# Nanobody design against a Bacteroidota N-acyltransferase domain protein

The target was the UDP-3-O-[3-hydroxymyristoyl] glucosamine N-acyltransferase non-repeat region domain-containing protein from Bacteroidota.

Target sequence: MQLAQPISVKQAAEILNCTYKGDGEILINGINEIHKVTTGDLTFVDVPKYYVKALNSAATVILINQETDFPEGKALIISQEPFTDFNKLVNHFRSEEKPAKYSHWNKFRFGGWDKG

Starting nanobody, numbered sequentially along the chain: EVQLQASGGGFVQPGGSLRLSCAASGYTLGAYSVGWFRQAPGKEREFVSAISRGDGSATYYADSVKGRFTISRDNSKNTVYLQMNSLRAEDTATYYCAPVVIPNNRVLYDPDGYWGQGTQVTVSS

Folding the sequences together gives this model.
């Protein structure tokens, strides 16, 4: 989803009652699932096996369940439940919109990423 | 997806040295933490070494290569290096480089990511 007004990483973290890492003044222009992200988007990851994919994506801000190193120009928001908090942000900016669904890489479902 | 290519492999006698290079096309490699991995025939791919993004202030090594291998980066050349000294027969493998992340000093990688062709290192008398 595209935001009507950009918000900062610091502002998003405050809405979620979460800490952040990186430049808190980085602007979030949209909120999308990992396979739809563009520059300026916030996305989420909650399974370590997908951390590399999320952090190397086009997303600028990653809502994540543990602190890690991340590429220059990006920021992290540290959340105990990134999927829940992702949907909290979506609902905060869209009273009628349903939370984004990205079932194949949340902690209950695996995509085809793991070769086993 | 970022695609890294390893090069610089070859044949070398035990005790010899080689330097491997890891390069990216179309990416600023300095923005990424990078890991080296190797795979001998019939074995699983294993971790060798990693270097943190930016100036490379944090480095990591598998116990089997500590003191013999040195990872480094030169961001002006957009390249990560693996200097391999005191090579042994058991270092014979195809070597790969890939982007990693390092939460809590633990190196994580995407096993289903792009690994490329790698570069062959053969240590034999």
């Amino acid at each position: 989803m595209q935001l009507a007004q950009p918000i900062s990483v610091k502002q998003a973290a405050e809405i979620l009652n979460c800490t952040y890492k990186g430049d808190g003044e980085i602007l979030i222009n949209g909120i999308n699932e990992i396979h739809k992200v563009t520059t300026g988007d916030l996305t989420f990851v909650d399974v370590p096996k997908y951390y590399v994919k999320a952090l190397n994506s086009a997303a600028t801000v990653i809502l994540i369940n543990q602190e890690t190193d991340f590429p220059e120009g990006k920021a992290l928001i540290i959340s105990q439940e990134p999927f829940t908090d992702f949907n909290k942000l979506v609902n905060h900016f869209r009273s009628e919109e349903k939370p984004a669904k990205y079932s194949h890489w949340n902690k209950f479902r695996f995509g085809g990423w793991d070769k086993g | 997806e970022v695609q890294l290519q390893a090069s610089g492999g070859g044949f070398v006698q035990p005790g010899g040295s080689l330097r491997l290079s890891c390069a990216a096309s179309g990416y600023t490699l300095g923005a990424y933490s990078v890991g080296w991995f190797r795979q001998a025939p019939g074995k699983e791919r294993e971790f060798v070494s990693a270097i943190s993004r930016g100036d490379g202030s944090a480095t990591y090594y598998a116990d089997s290569v500590k003191g013999r291998f040195t990872i480094s980066r030169d961001n002006s050349k957009n390249t990560v290096y693996l200097q391999m000294n005191s090579l042994r027969a058991e270092d014979t493998a195809t070597y790969y480089c890939a982007p990693v992340v390092i939460p809590n000093n633990r190196v994580l990688y995407d096993p289903d990511g792009y690994w490329g062709q790698g570069t062959q290192v053969t240590v034999s008398s």

All structures and binding outcomes here were predicted by computation, not measured.

## Round 1: Pro103 to Val

When introduced into the starting binder's CDR3, Pro103 to Val impaired predicted binding. The proline had rested against target Gln66 and Thr68. The variant could not be placed reliably on the target, so no new contacts explained the loss. The starting design remained the template.

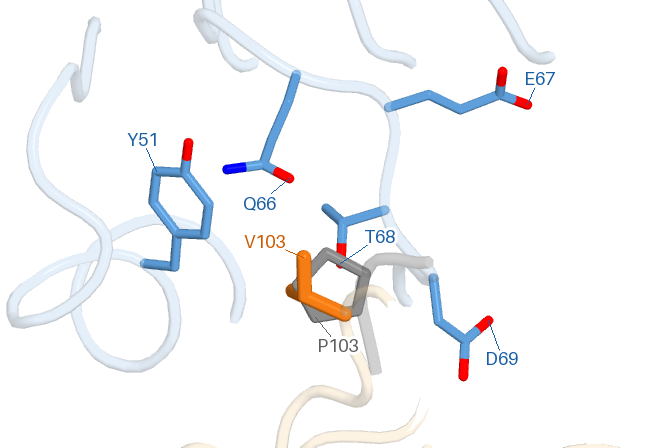
Binder Pro103 (old side chain, gray) to Val (new, orange), with target Tyr51 and Gln66 through Asp69 in blue. Each close-up shows one of several predicted models, with close polar atoms joined by dashes; the text follows the consensus of the predictions, so the two can differ.

## Round 2: Ser33 to Ala

Bearing Ser33 to Ala in CDR1, the binder was predicted to bind less strongly. The serine had formed a hydrogen bond with target Asp69, and alanine lacks the hydroxyl needed for it. That loss was a plausible cause, although the variant gave no dependable complex to inspect. Ser33 was retained.

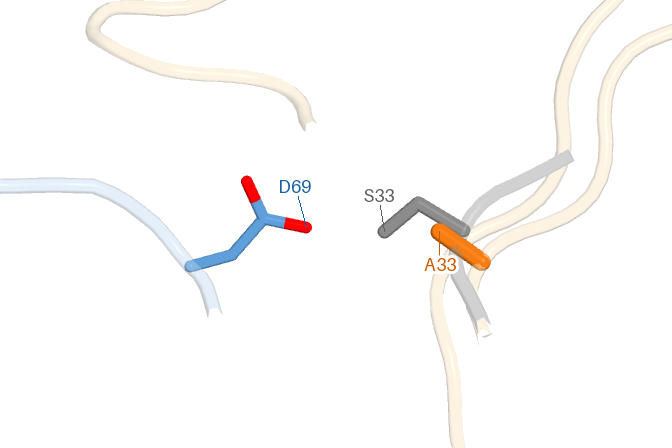
Binder Ser33 to Ala, with target Asp69.

## Round 3: Pro99 to Tyr, Pro103 to Val and Pro111 to Glu

The binder carrying Pro99 to Tyr, Pro103 to Val and Pro111 to Glu, all in CDR3, outperformed the template in predicted binding. Tyr99 packed against target Asn56, where proline had only grazed Val52 and Asn56. Val103 kept the contacts with target Gln66 and Thr68 and added Tyr51. Position 111 had no consistent partner before or after. Nearby, binder Val101 reached target Thr68, and binder Ile102 gained a hydrogen bond between its backbone and that of target Asp69.

No single change could be credited, particularly as Val103 had been unfavorable alone. All three were carried forward.

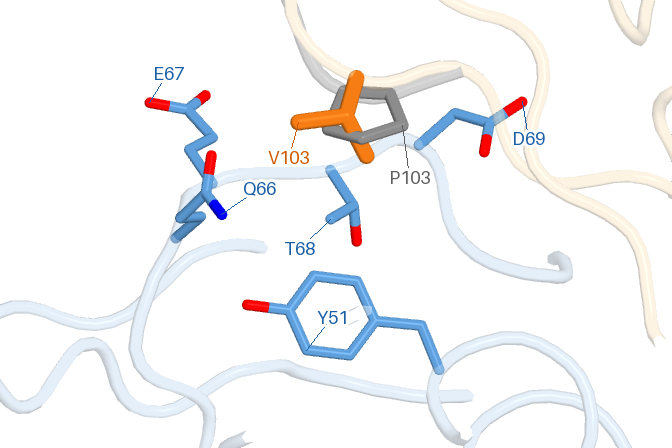
Binder Pro103 to Val, with target Tyr51 and Gln66 through Asp69.

## Round 4: Leu108 to Val

Introduced into the template, Leu108 to Val in CDR3 produced a gain in predicted binding. Leucine had touched target Pro48 and Tyr51, whereas valine touched only Pro48, and binder Val101 now met target Tyr51. Binder Asp110 lost its packing against target Val52 and a salt bridge to target Lys53. The shorter side chain may have let the loop settle better despite those losses. Val108 joined the template.

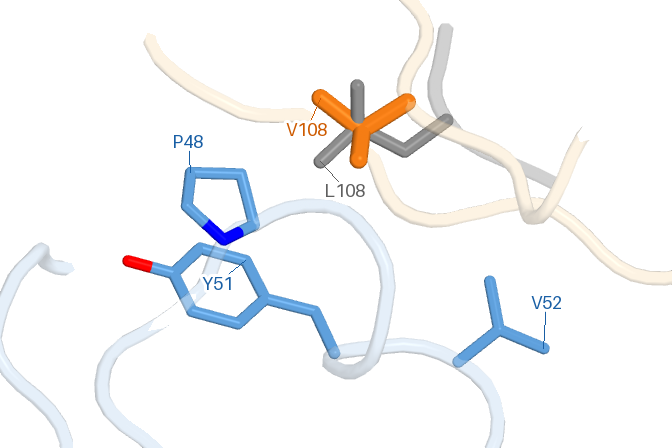
Binder Leu108 to Val, with target Pro48, Tyr51 and Val52.

## Round 5: Tyr99 to Pro

When introduced into this binder, the reversion Tyr99 to Pro greatly improved predicted binding. In the template, the tyrosine had only skimmed target Val52 and Asn56, while the restored proline packed against Val52. In CDR2, Arg53 gained packing against target Asp69 and Pro71 and a salt bridge to Asp69, although binder Tyr32 lost contact with target Pro71.

Proline's compact ring restricts the backbone, and it may have shaped CDR3 so that the other loops also sat better. Pro99 was carried forward with Val103, Val108 and Glu111.

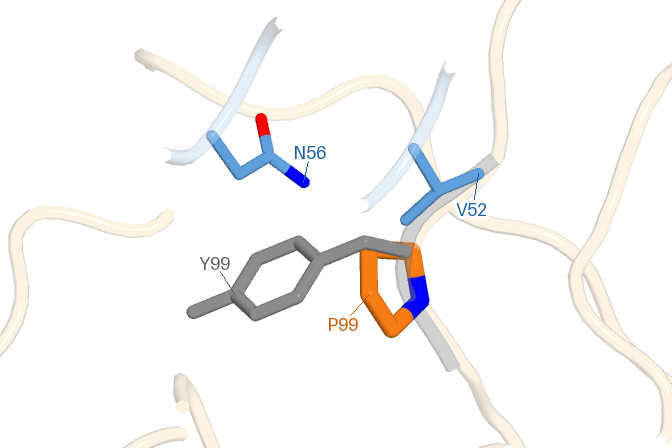
Binder Tyr99 to Pro, with target Val52 and Asn56.

## Round 6: Pro99 to Ala

With Pro99 to Ala, the binder was expected to bind less strongly. Proline's packing against target Val52 gave way to marginal contact with Val52 and Asn56. Alanine offers less nonpolar surface and less backbone restraint, and either could have mattered. The template kept Pro99.

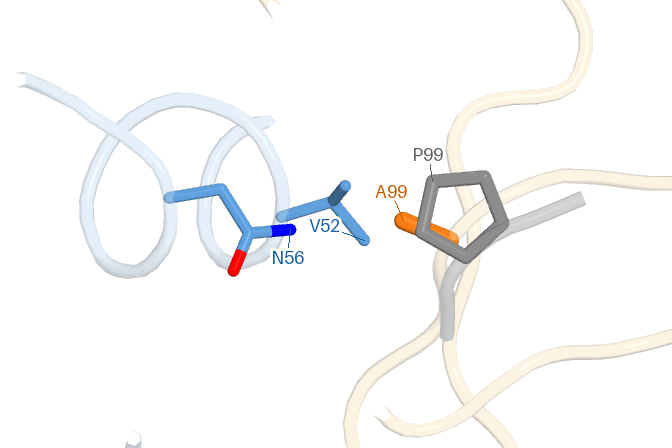
Binder Pro99 to Ala, with target Val52 and Asn56.

## Round 7: Arg53 to Asn

The variant carrying Arg53 to Asn in CDR2 underperformed the template in modelled binding. Arginine had lain along target Asp69, Phe70 and Pro71 and formed a salt bridge with Asp69. The short, neutral asparagine made only a hydrogen bond to the Phe70 backbone, apparently too little to replace the packing and charge pairing. Arg53 stayed.

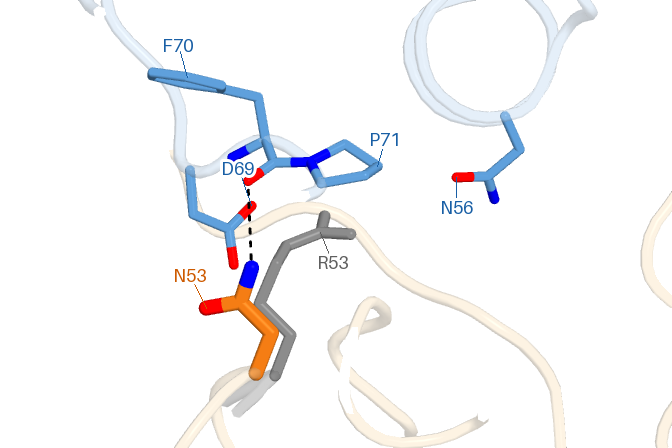
Binder Arg53 to Asn, with target Asn56, Asp69, Phe70 and Pro71.

## Round 8: Val108 to Phe

Placed in the template, Val108 to Phe produced a large loss in predicted binding. Valine had sat against target Pro48, but no reliable bound arrangement emerged with phenylalanine. Together with the earlier advantage of valine over leucine, this suggested limited room beside the target helix. The change was discarded.

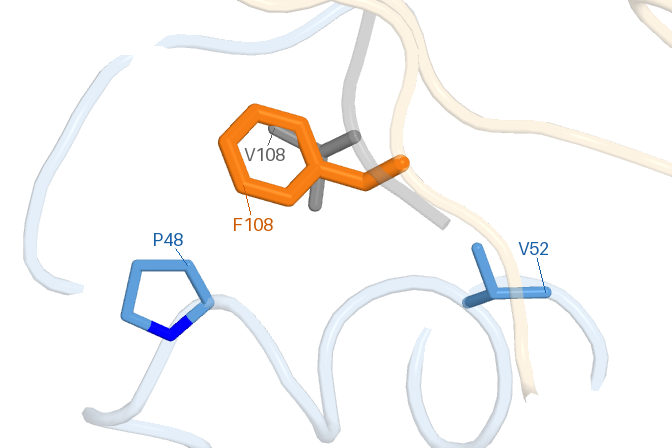
Binder Val108 to Phe, with target Pro48 and Val52.

## Round 9: Arg53 to Tyr

When made in this binder, Arg53 to Tyr impaired predicted binding. Tyrosine preserved the packing against target Asp69, Phe70 and Pro71 and added a hydrogen bond to the Phe70 backbone, but could not form the salt bridge. This pointed to arginine's positive charge as the missing feature, and Arg53 was kept.

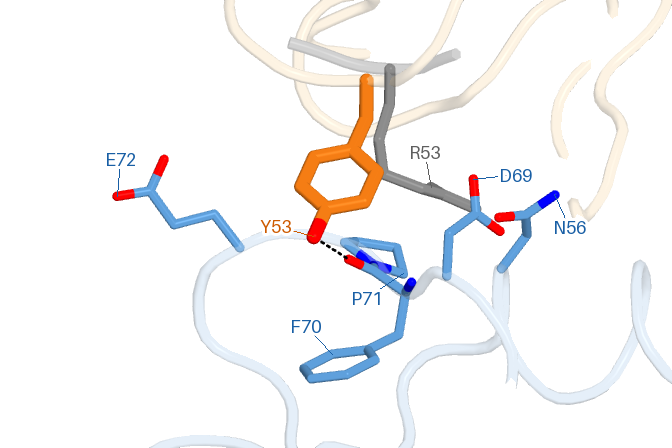
Binder Arg53 to Tyr, with target Asn56 and Asp69 through Glu72.

## Round 10: Val103 to Ala

Bearing Val103 to Ala in CDR3, the binder was predicted to bind more strongly. Valine had contacted target Tyr51, Gln66 and Thr68, and alanine retained only Gln66. However, binder Asn104 gained a hydrogen bond to target Gln66, and binder Val108 reached target Tyr51. Removing the branched side chain probably let these other loop residues fit better. Ala103 entered the template.

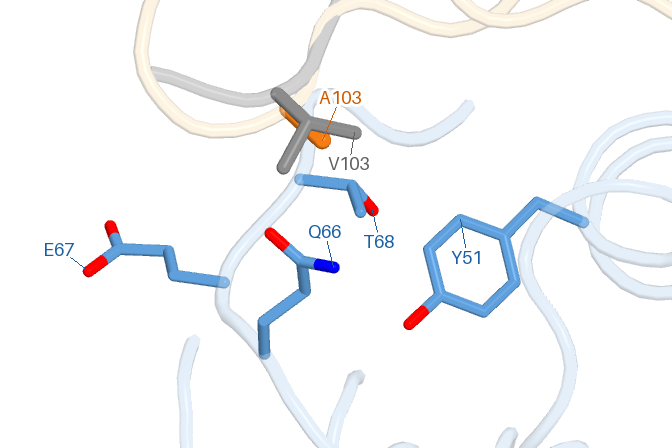
Binder Val103 to Ala, with target Tyr51, Gln66, Glu67 and Thr68.

## Round 11: Asn104 to Lys

The binder carrying Asn104 to Lys in CDR3 fell short of the template in predicted binding. The hydrogen bond to target Gln66 disappeared, as did the packing of binder Ala103 against that residue. Lysine merely brushed target Glu67, forming no salt bridge despite the opposite charges. The shorter amide seemed better matched to this loop and was retained.

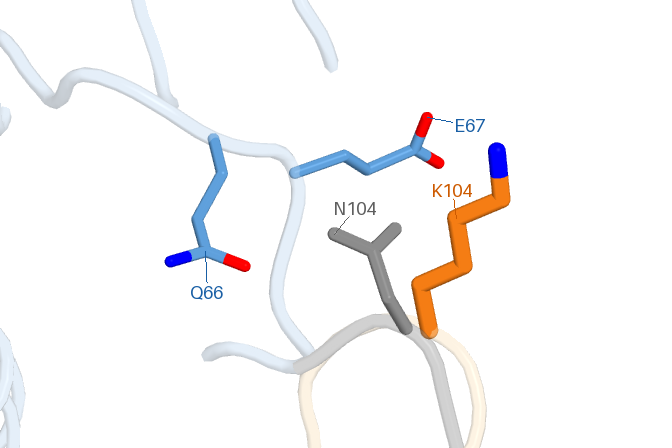
Binder Asn104 to Lys, with target Gln66 and Glu67.

## Round 12: Asn105 to Gly

Introduced into the template, Asn105 to Gly left predicted binding about the same. Neither residue made lasting contact with the target, which probably explained the tolerance at this CDR3 position. The template kept Asn105.

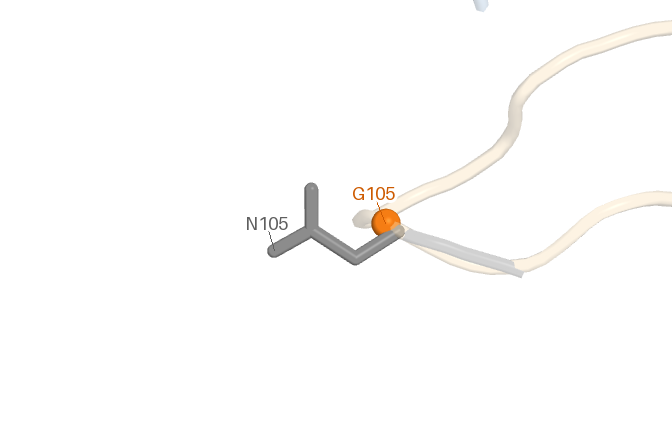
Binder Asn105 to Gly, with no target residue near enough to draw.

## Round 13: Pro99 to Leu

When introduced into this binder, Pro99 to Leu severely impaired predicted binding. Leucine leaned on target Asn56 instead of Val52. Binder Arg53 also traded its salt bridge with target Asp69 for a hydrogen bond to the backbone of target Phe70. As with tyrosine, a bulky residue at 99 seemed to disturb charge pairing by another loop. Pro99 stayed.

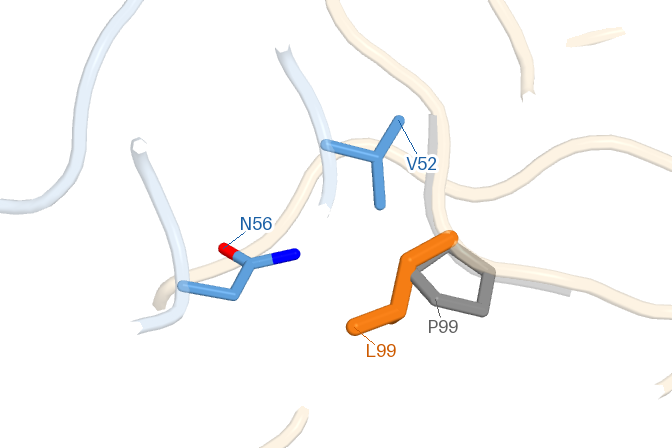
Binder Pro99 to Leu, with target Val52 and Asn56.

## Round 14: Ala31 to Ile

With Ala31 to Ile in CDR1, the binder was predicted to bind with roughly unchanged strength. Both side chains made only glancing contact with target Pro71, so the added nonpolar surface apparently went unused. The change was not carried forward.

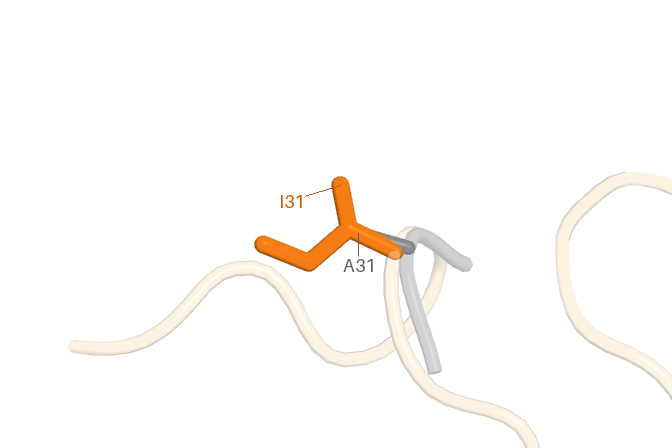
Binder Ala31 to Ile, with no target residue near enough to draw.

## Round 15: Ala31 to Arg, Val108 to Leu and Glu111 to Pro

Carrying Ala31 to Arg in CDR1, with Val108 to Leu and Glu111 to Pro in CDR3, the binder fell far below the template in predicted binding. Beforehand, Ala31 had grazed target Pro71, Val108 had packed against target Pro48 and Tyr51, and Glu111 had lacked a regular partner. The variant gave no trustworthy complex. Leu108 had already compared poorly with valine, but the loss could not be apportioned among the changes. None was kept.

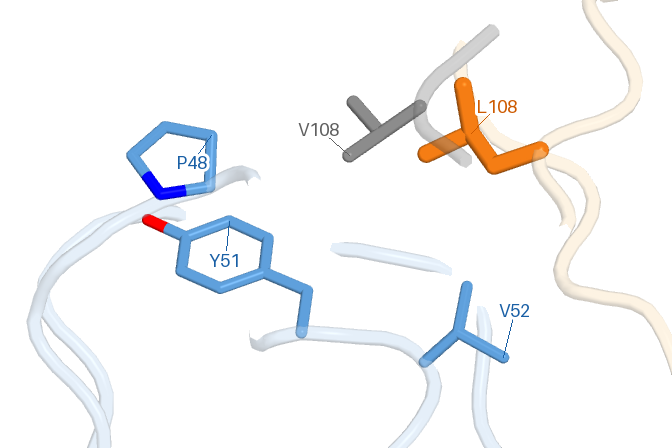
Binder Val108 to Leu, with target Pro48, Tyr51 and Val52.

## Round 16: Arg53 to His

Made in the template, Arg53 to His produced a loss in predicted binding. Histidine packed against target Asp69 and Phe70 and hydrogen-bonded to the Phe70 backbone, but gave up the Pro71 contact and the salt bridge. Shorter than arginine and mostly uncharged at neutral pH, it likely shared the shortcoming of asparagine and tyrosine. Arg53 remained.

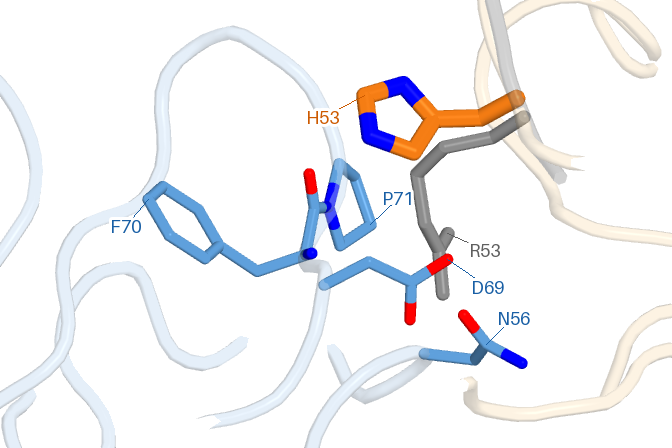
Binder Arg53 to His, with target Asn56, Asp69, Phe70 and Pro71.

## Final design

The best design was the template from round 10. It differed from the start by Pro103 to Ala, Leu108 to Val and Pro111 to Glu, and had far better predicted binding and a confidently modelled interface.

Final sequence: EVQLQASGGGFVQPGGSLRLSCAASGYTLGAYSVGWFRQAPGKEREFVSAISRGDGSATYYADSVKGRFTISRDNSKNTVYLQMNSLRAEDTATYYCAPVVIANNRVVYDEDGYWGQGTQVTVSS

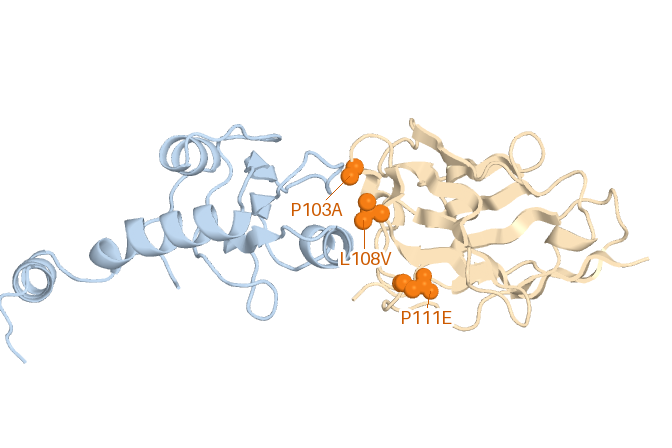
The final complex, with the target pale blue, the binder pale orange and side chains differing from the start as orange spheres.

## What the predictions favored

The predictions favored a binder that engaged target Asp69 from all three CDRs, through the Ser33 hydroxyl, the Arg53 charge and the Ile102 backbone. Further along that target loop, Gln66 was best served by a small binder residue, Ala103, beside the hydrogen-bonding amide of Asn104.

The target's helical surface favored compact nonpolar partners: binder Pro99 on target Val52, and binder Val108 on target Pro48 and Tyr51. Binder Val101 spanned target Tyr51, Val52, Leu55 and Thr68, and binder Tyr32 met target Asn56, although positions 32, 101 and 102 were never varied. The binder tolerated isoleucine at 31 and glycine at 105, while the effect of Glu111 was never isolated.

In the binder, the predictions argued against removing the hydroxyl at 33, losing the charge at 53, replacing proline at 99, placing lysine at 104, or adding bulk at 103 or 108. At those last two positions, a smaller side chain did better even though it touched less of the target itself.